A binder for this site on a phage head morphogenesis domain-containing protein from Desulfarculaceae faces a mixed surface. Aromatic and aliphatic side chains lie among acidic and basic ones, so covering the oily parts risks cutting charges off from water.

Target sequence: MVWPFSKARKKNDSPEATHRTMAEFIVEAEQEIDRQIREDPDWYKNLPYQGGLSPEEARGFEIEKRAMWKRVIYDAGRSELAGLKWVTRQDKLTCQDCRAYHGRVFAPDELRKLALVPIHLGCRCELRPVR

The starting design, an 88-residue minibinder with two helices: NKVKEKIEQQTDFFLFYLQYKGMRQYYPVYDKLEELSDYIEENPGSEGVLEVIIETIFDIIFEIIEFIVEVIELFLRFLKRIYRILSQ

A model of the two together, with the target as the first chain:
């Protein structure tokens, strides 16, 4: 299913919401990631994945991931989905907090209240739409 | 055992990274299609509609080409890492 949100999107358009773009989510994500990097100078060393990415490429990937999560939550809030399912890798590198969320279906409002989504740098979890 | 585990970790990372790159390309394409749909709804029967459709199609084609190039580069890097693991 290539476009999971496309058919439901217009029904949930809010009169108060301006249409938000991926570029806006990227700007927000960049600010948040750079703050997290400043708070953890060893962030690159501590990543659970270093598959050939330079520090700048890894930063870009973390920004893209966070922007994607923001976009998915935004689209789900404008849709008739039942929610978003938090899916972990369930391996040694999955942090304890993410394991606690595995399989849980969240309402978009619940996810917007979390201070950091994804919870940490290097998160490999994903949100899957539930219809 | 250690070699197999390292290969599995690199493969998992490659697939995870590729998934996010694909999702990253999906939303610009979707946004362009939504913009086109809105334009057509606001300008029914306009003389410029065909030009806008054509321009949108080319924009999407270029997005897809850019994604394909990036996937090829990522795959080559992945193979290089696998080769290093097997050469140790």
């Amino acid at each position: 299913m290539v476009w999971p949100f496309s058919k439901a999107r217009k029904k949930n358009d809010s009169p108060e919401a301006t249409h938000r773009t991926m570029a806006e989510f990227i700007v927000e994500a960049e600010q948040e990631i750079d703050r997290q990097i400043r708070e953890d100078p060893d962030w690159y060393k501590n990543l659970p994945y270093q598959g050939g990415l330079s520090p700048e490429e890894a930063r870009g990937f973390e920004i893209e991931k966070r922007a994607m999560w923001k976009r998915v939550i935004y689209d789900a809030g404008r849709s008739e989905l039942a929610g978003l399912k938090w899916v972990t890798r369930q391996d040694k590198l999955t942090c304890q907090d993410c394991r606690a969320y595995h399989g849980r279906v969240f309402a978009p409002d619940e996810l917007r209240k979390l201070a950091l989504v994804p919870i940490h740098l290097g998160c490999r979890c994903e949100l899957r739409p539930v219809r | 055992n250690k070699v197999k585990e390292k290969i599995e970790q690199q493969t998992d990372f490659f697939l995870f990274y590729l998934q996010y790159k694909g999702m990253r390309q999906y939303y610009p394409v979707y946004d362009k299609l939504e913009e086109l749909s809105d334009y057509i709804e606001e300008n029914p029967g306009s003389e410029g509609v065909l030009e806008v459709i054509i321009e949108t199609i080319f924009d999407i084609i270029f997005e897809i080409i850019e994604f394909i190039v990036e996937v090829i580069e990522l795959f080559l890097r992945f193979l290089k890492r696998i080769y290093r693991i097997l050469s140790q």

The structures and outcomes described here all come from computational prediction, and none has been measured. Each step mutates the best binder so far, called the reference.

## Step 1

What does Q19K+Y20N do in the binder's first helix?

Result: The pair outperforms the starting design in silico and becomes the reference. K19 turns a hydrogen bond with target E126 into a salt bridge. N20 still touches target F61 and M68, but gives up the tyrosine's contact with K65 and its hydrogen bonds to W69 and the C125 backbone. Binder D12 also pairs with target R89. Either charge pairing or reduced bulk could be responsible.

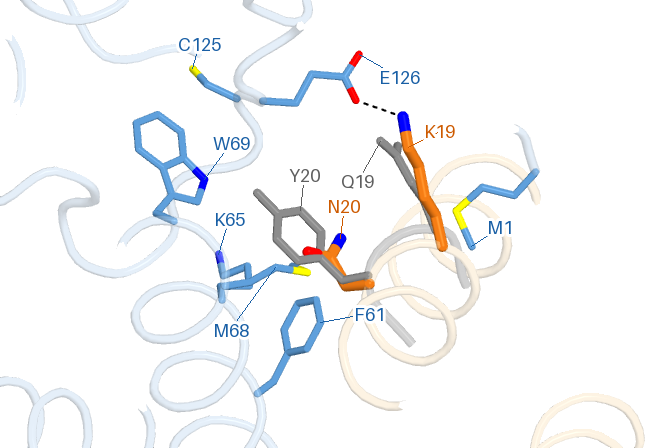
Q19K+Y20N near target F61, M68 and E126, with old side chains gray, new ones orange and target residues blue. Here and below, any dashes link polar atoms that lie close in one sampled model; the description keeps to bonds found in a majority of the models.

## Step 2

How does N20Y+R84K, which restores the tyrosine, compare?

Result: It ranks worse and is dropped. Y20 regains target K65 and the hydrogen bond to W69, while binder position 84, in the second helix, makes no lasting contact either way. The tyrosine is therefore the likelier cause, despite its added contacts.

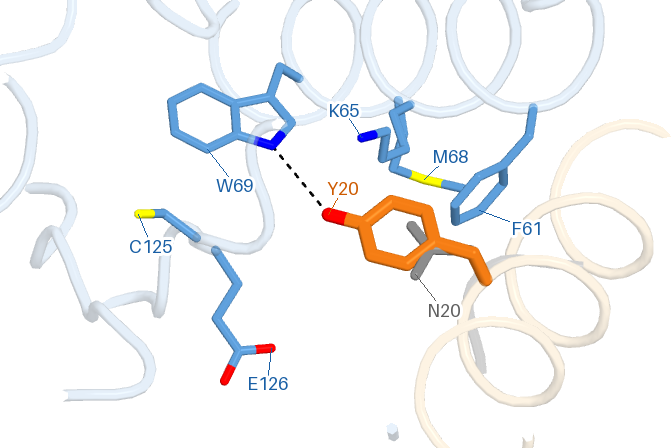
N20Y beside target F61, K65, M68 and W69.

## Step 3

What follows from Q10E+F13L+Y17R+N20L along the first helix?

Result: The modelled interface improves, and all four mutations are carried forward. The binder shifts, with L20 lying against target F61, K65 and M68. R17 keeps the tyrosine's contacts with target L53 and F61 and adds hydrogen bonds to the Q50 and G51 backbone. L13 retains only target Y49, and E10 has no steady partner. Leucine plausibly suits the nonpolar patch and arginine the loop's carbonyls, but neither is tested alone.

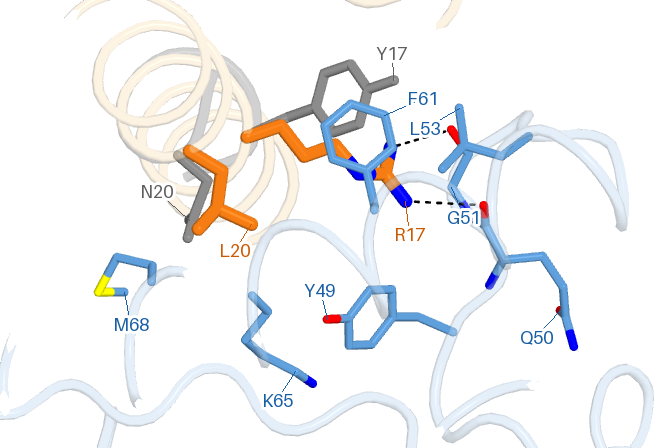
Y17R+N20L with target Q50, G51, L53, F61, K65 and M68.

## Step 4

How does the binder respond to K19D+Y27F?

Result: It ranks far worse, and the reference stands. The binder can no longer be placed reliably, so only the old contacts offer clues. Aspartate would put a negative charge where K19 pairs with target E126, and phenylalanine removes the hydroxyl from a ring resting on target M22 and R71. Charge repulsion is a reasonable but unproven explanation.

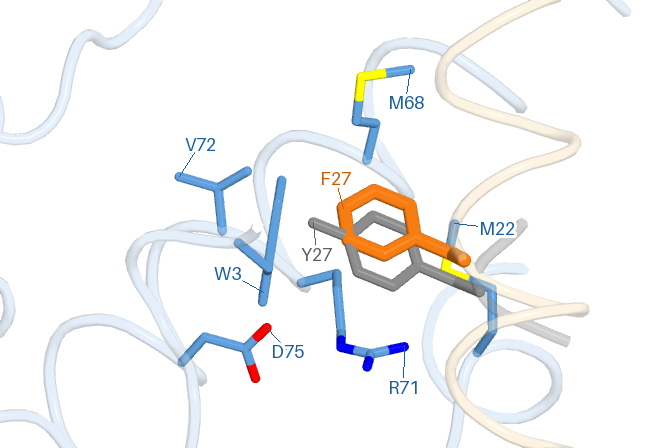
Y27F near target M22, M68, R71 and D75.

## Step 5

What is the effect of L13Y+E34R?

Result: The pair is expected to reduce affinity and is not kept. Y13 reaches beyond target Y49 to G51 and R124. Farther along the first helix, R34 rests against target H19 without the hydrogen bond that glutamate makes. That loss or the larger ring may be the cost.

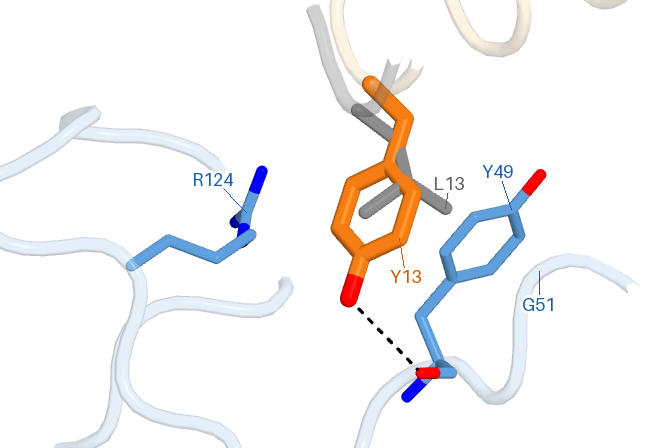
L13Y among target Y49, G51 and R124.

## Step 6

What happens with R77N, in the second helix?

Result: This mutation is predicted to be strongly deleterious and is discarded. In the reference, R77 lies along target G52 and L53, hydrogen-bonds to the G52 backbone and forms a salt bridge with E57. With asparagine, no dependable binding arrangement emerges, suggesting that arginine's reach, charge or both help anchor the binder.

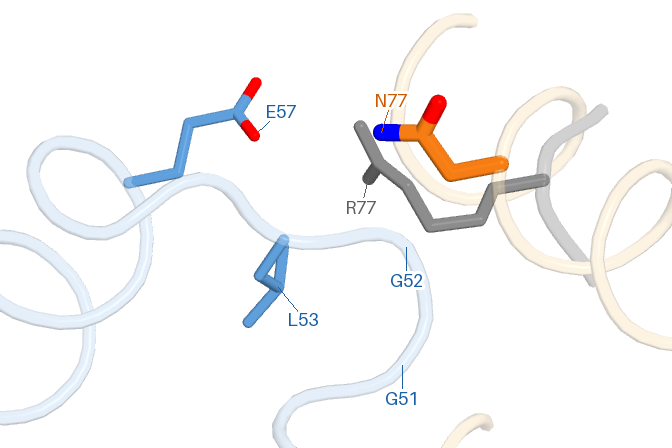
R77N with target G51, G52, L53 and E57.

## Step 7

Where does F16R+R17M+E41K+P44G leave the design?

Result: It underperforms by a wide margin in silico and is set aside. Its position on the target becomes uncertain. The mutations remove the F16 ring from target R124 and the R17 group that hydrogen-bonds to the target's Q50 and G51 backbone. Binder E41 and the loop residue P44 have no regular target contacts, so the first two changes are more suspect, though effects on the fold remain possible.

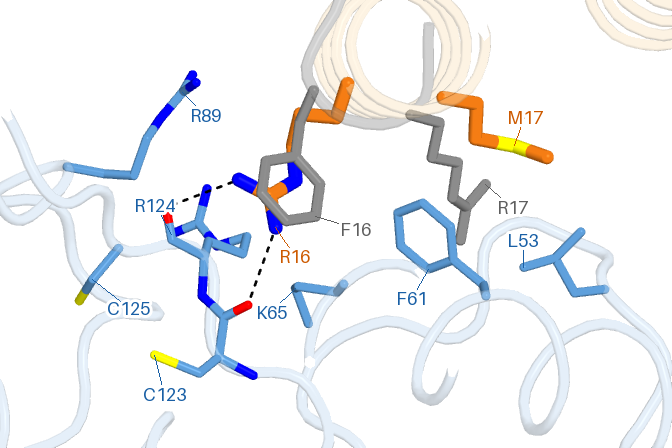
F16R+R17M near target L53, F61 and R124.

## Step 8

What does L20Y do on its own?

Result: The modelled interface deteriorates sharply, so leucine stays. Tyrosine meets the same target residues, F61, K65 and M68, but the binder moves. Its K21 leaves target F61 and its R24 leaves target I26, although F16 and Y27 gain contacts with target F61 and M68, respectively. The larger ring seems hard to accommodate here.

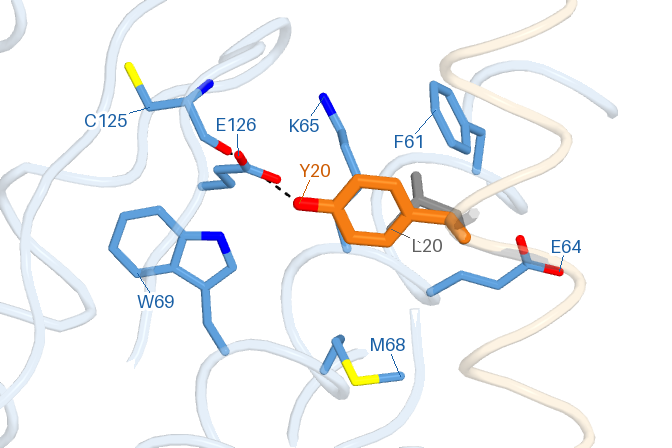
L20Y beside target F61, E64, K65 and M68.

## Step 9

How does P28L, within the first helix, fare?

Result: It is expected to enhance affinity and joins the reference. Proline touches only target M22, whereas leucine also covers A23 and I26. As the binder resettles, L13 gains target L53 and F61, and F16 also reaches F61. Binder R17 loses its hydrogen bonds to the target backbone, and K21 parts from target F61. Fuller hydrophobic coverage probably helps, as may removing a proline, which interrupts helical hydrogen bonding.

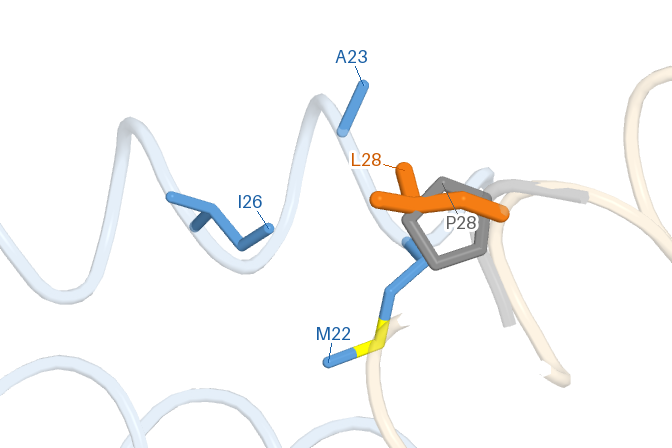
P28L with target M22, A23 and I26.

## Step 10

With L28 in place, what does L20Y do?

Result: It again ranks far worse and is rejected. Y20 hydrogen-bonds to target W69 but loses E64. Binder L13 comes away from target L53 and F61, and R17 trades its salt bridge with target E57 for a hydrogen bond to the G51 backbone. The new contacts apparently do not repay the disturbance along the helix.

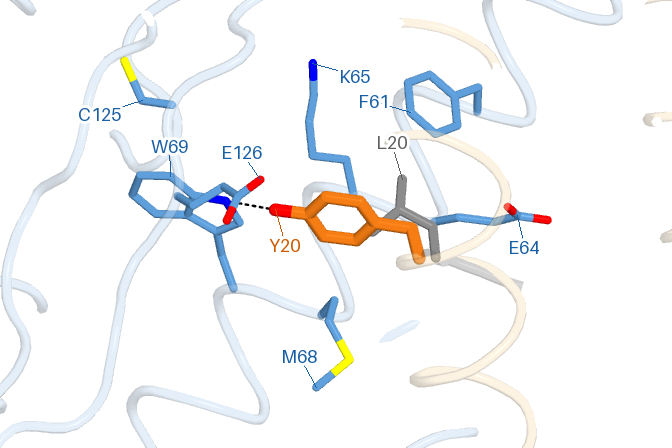
L20Y near target F61, K65, M68 and W69.

## Step 11

What comes of F16I+L20E+K21R+L28F?

Result: The set is predicted to be highly deleterious, leaving the reference unchanged. E20 forms a salt bridge with target K65 but abandons F61, E64 and M68. I16 keeps only target R124, and F28 only target A23. R21 preserves the pairing with target E64 and adds F61. Thinner hydrophobic coverage in the shifted complex is a likely cause, though no single mutation can be blamed.

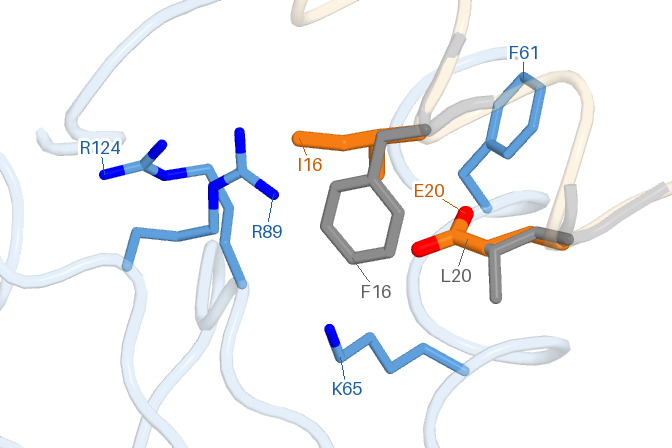
F16I+L20E near target F61, K65, R89 and R124, with the old binder overlaid on the new pose.

## Step 12

How does L13F+F16V+R17V+R81I, spanning both helices, compare?

Result: It underperforms in silico and is not retained. The binder shifts, and F13 adds target G51, while V16 exchanges target K65 and R124 for R89. Neither V17 nor I81 can keep the arginines' salt bridges with target E57, and binder D12 ends up near the like-charged target D91. Poorer charge matching may account for part of the decline.

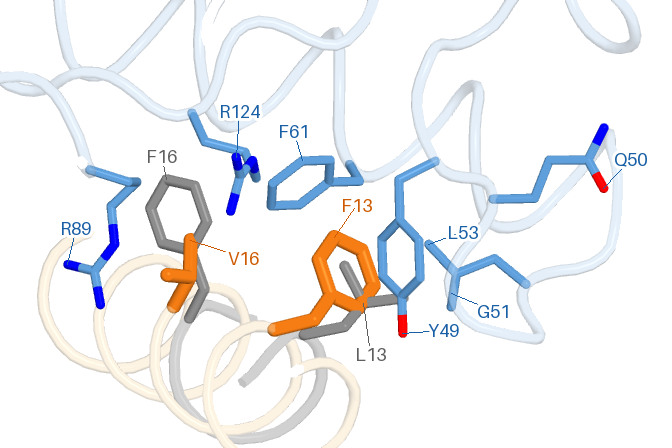
L13F+F16V among target Y49, G51, L53, F61 and R89.

## Step 13

What does the combination L20Y+R24K yield?

Result: The modelled interface deteriorates, and neither mutation is kept. K24 maintains arginine's contacts with target I26 and E64 and adds M22. Y20 loses target E64, and as in step 10, binder L13 separates from target L53 and F61 while R17 loses its salt bridge to target E57. The repeated pattern points to the tyrosine.

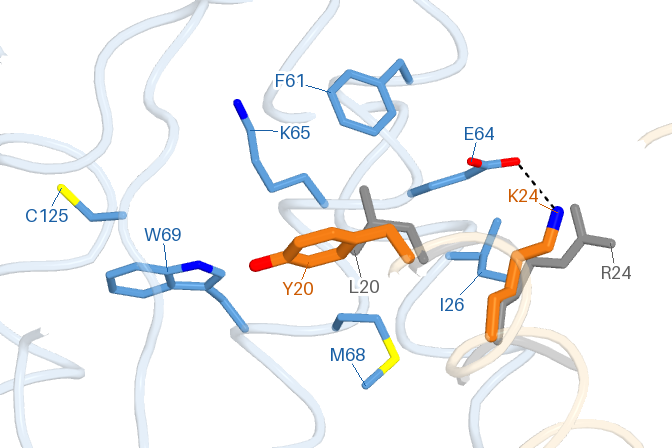
L20Y+R24K with target I26, F61, E64, K65 and M68.

## Step 14

What is the outcome of D12E+R17K+L20V+L28F?

Result: Together these are expected to reduce affinity, so the reference holds. E12 still pairs with target R89, but K17 hydrogen-bonds to the target G51 backbone instead of pairing with E57. The shorter V20 misses target M68, F28 misses target A23, and the binder shifts. Each mutation preserves charge or hydrophobic character, which suggests that length and shape matter too.

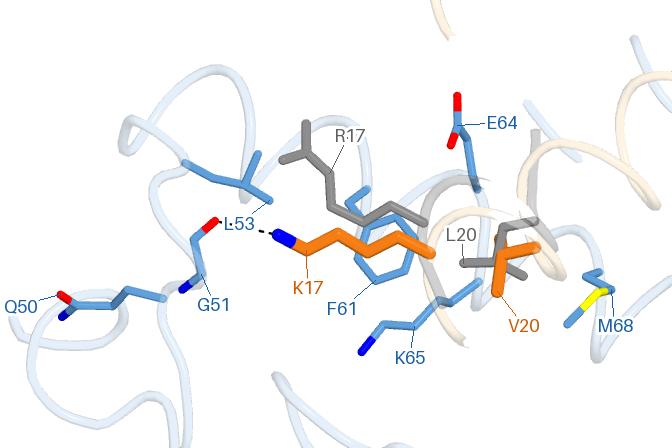
R17K+L20V near target G51, L53, F61, E64 and M68.

## Step 15

How does G22I, in the first helix, affect the design?

Result: It is predicted to be neutral and is not adopted. Neither glycine nor isoleucine engages the target consistently, which fits the lack of a clear change.

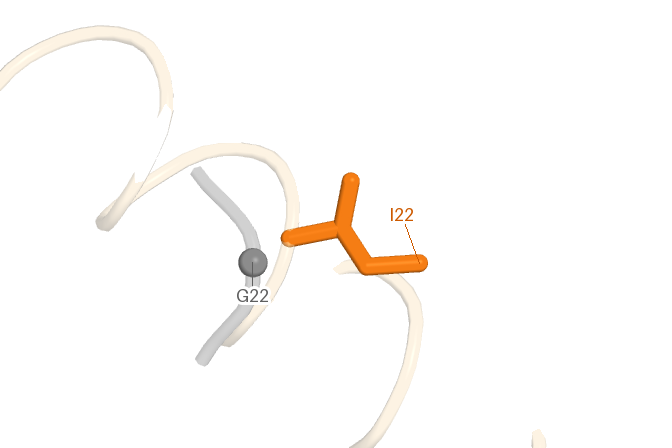
G22I on the binder, with no target residue close enough to draw.

## Step 16

What does D31Y+S37K bring?

Result: It ranks far worse and is not carried forward. In the reference, D31 touches target T21, hydrogen-bonds to the M22 backbone and forms a salt bridge with R71, whereas binder S37 has no stable partner. The variant gives no trustworthy placement. Losing the carboxylate is the more plausible cause, although the two mutations are not separated.

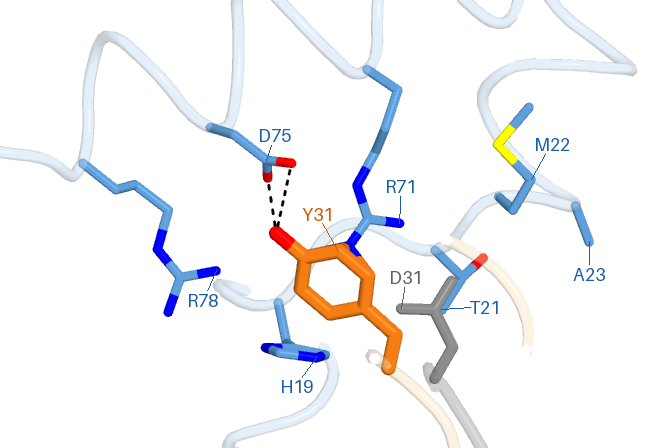
D31Y near target T21, M22 and R71.

## What does this target want from a binder?

The best design is the reference from step 9, which ranks far better than the start and has a confidently predicted interface. It carries Q10E+F13L+Y17R+Q19K+Y20L+P28L.

Its sequence: NKVKEKIEQETDLFLFRLKLKGMRQYYLVYDKLEELSDYIEENPGSEGVLEVIIETIFDIIFEIIEFIVEVIELFLRFLKRIYRILSQ

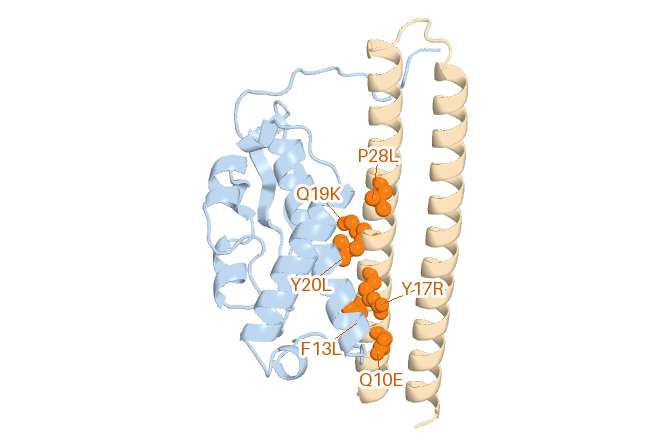
The whole final complex, with the target pale blue, the binder pale orange and side chains that differ from the start as orange spheres.

The predictions favor a hydrophobic stripe along the binder's first helix. L13, F16 and L20 gather around target F61, while binder L20, M23 and Y27 cover target M68. Binder L28 extends the stripe onto target M22, A23 and I26. Single mutations support leucine over tyrosine at position 20 and over proline at 28.

Around the stripe, they favor complementary charges. Binder R17, R77 and R81 pair with target E57, binder K21 and R24 with target E64, and binder K19 with target E126. The binder's acidic D12 and D31 meet target R89 and R71, respectively. Of these, only R77 is tested alone.

The predictions argue most directly against tyrosine at binder position 20, even when it adds a hydrogen bond, and against asparagine at 77. Combined mutations also suggest avoiding glutamate or valine at 20, phenylalanine at 28, loss of the ring at 16, and removal or reversal of the charges at 17, 19, 31 and 81.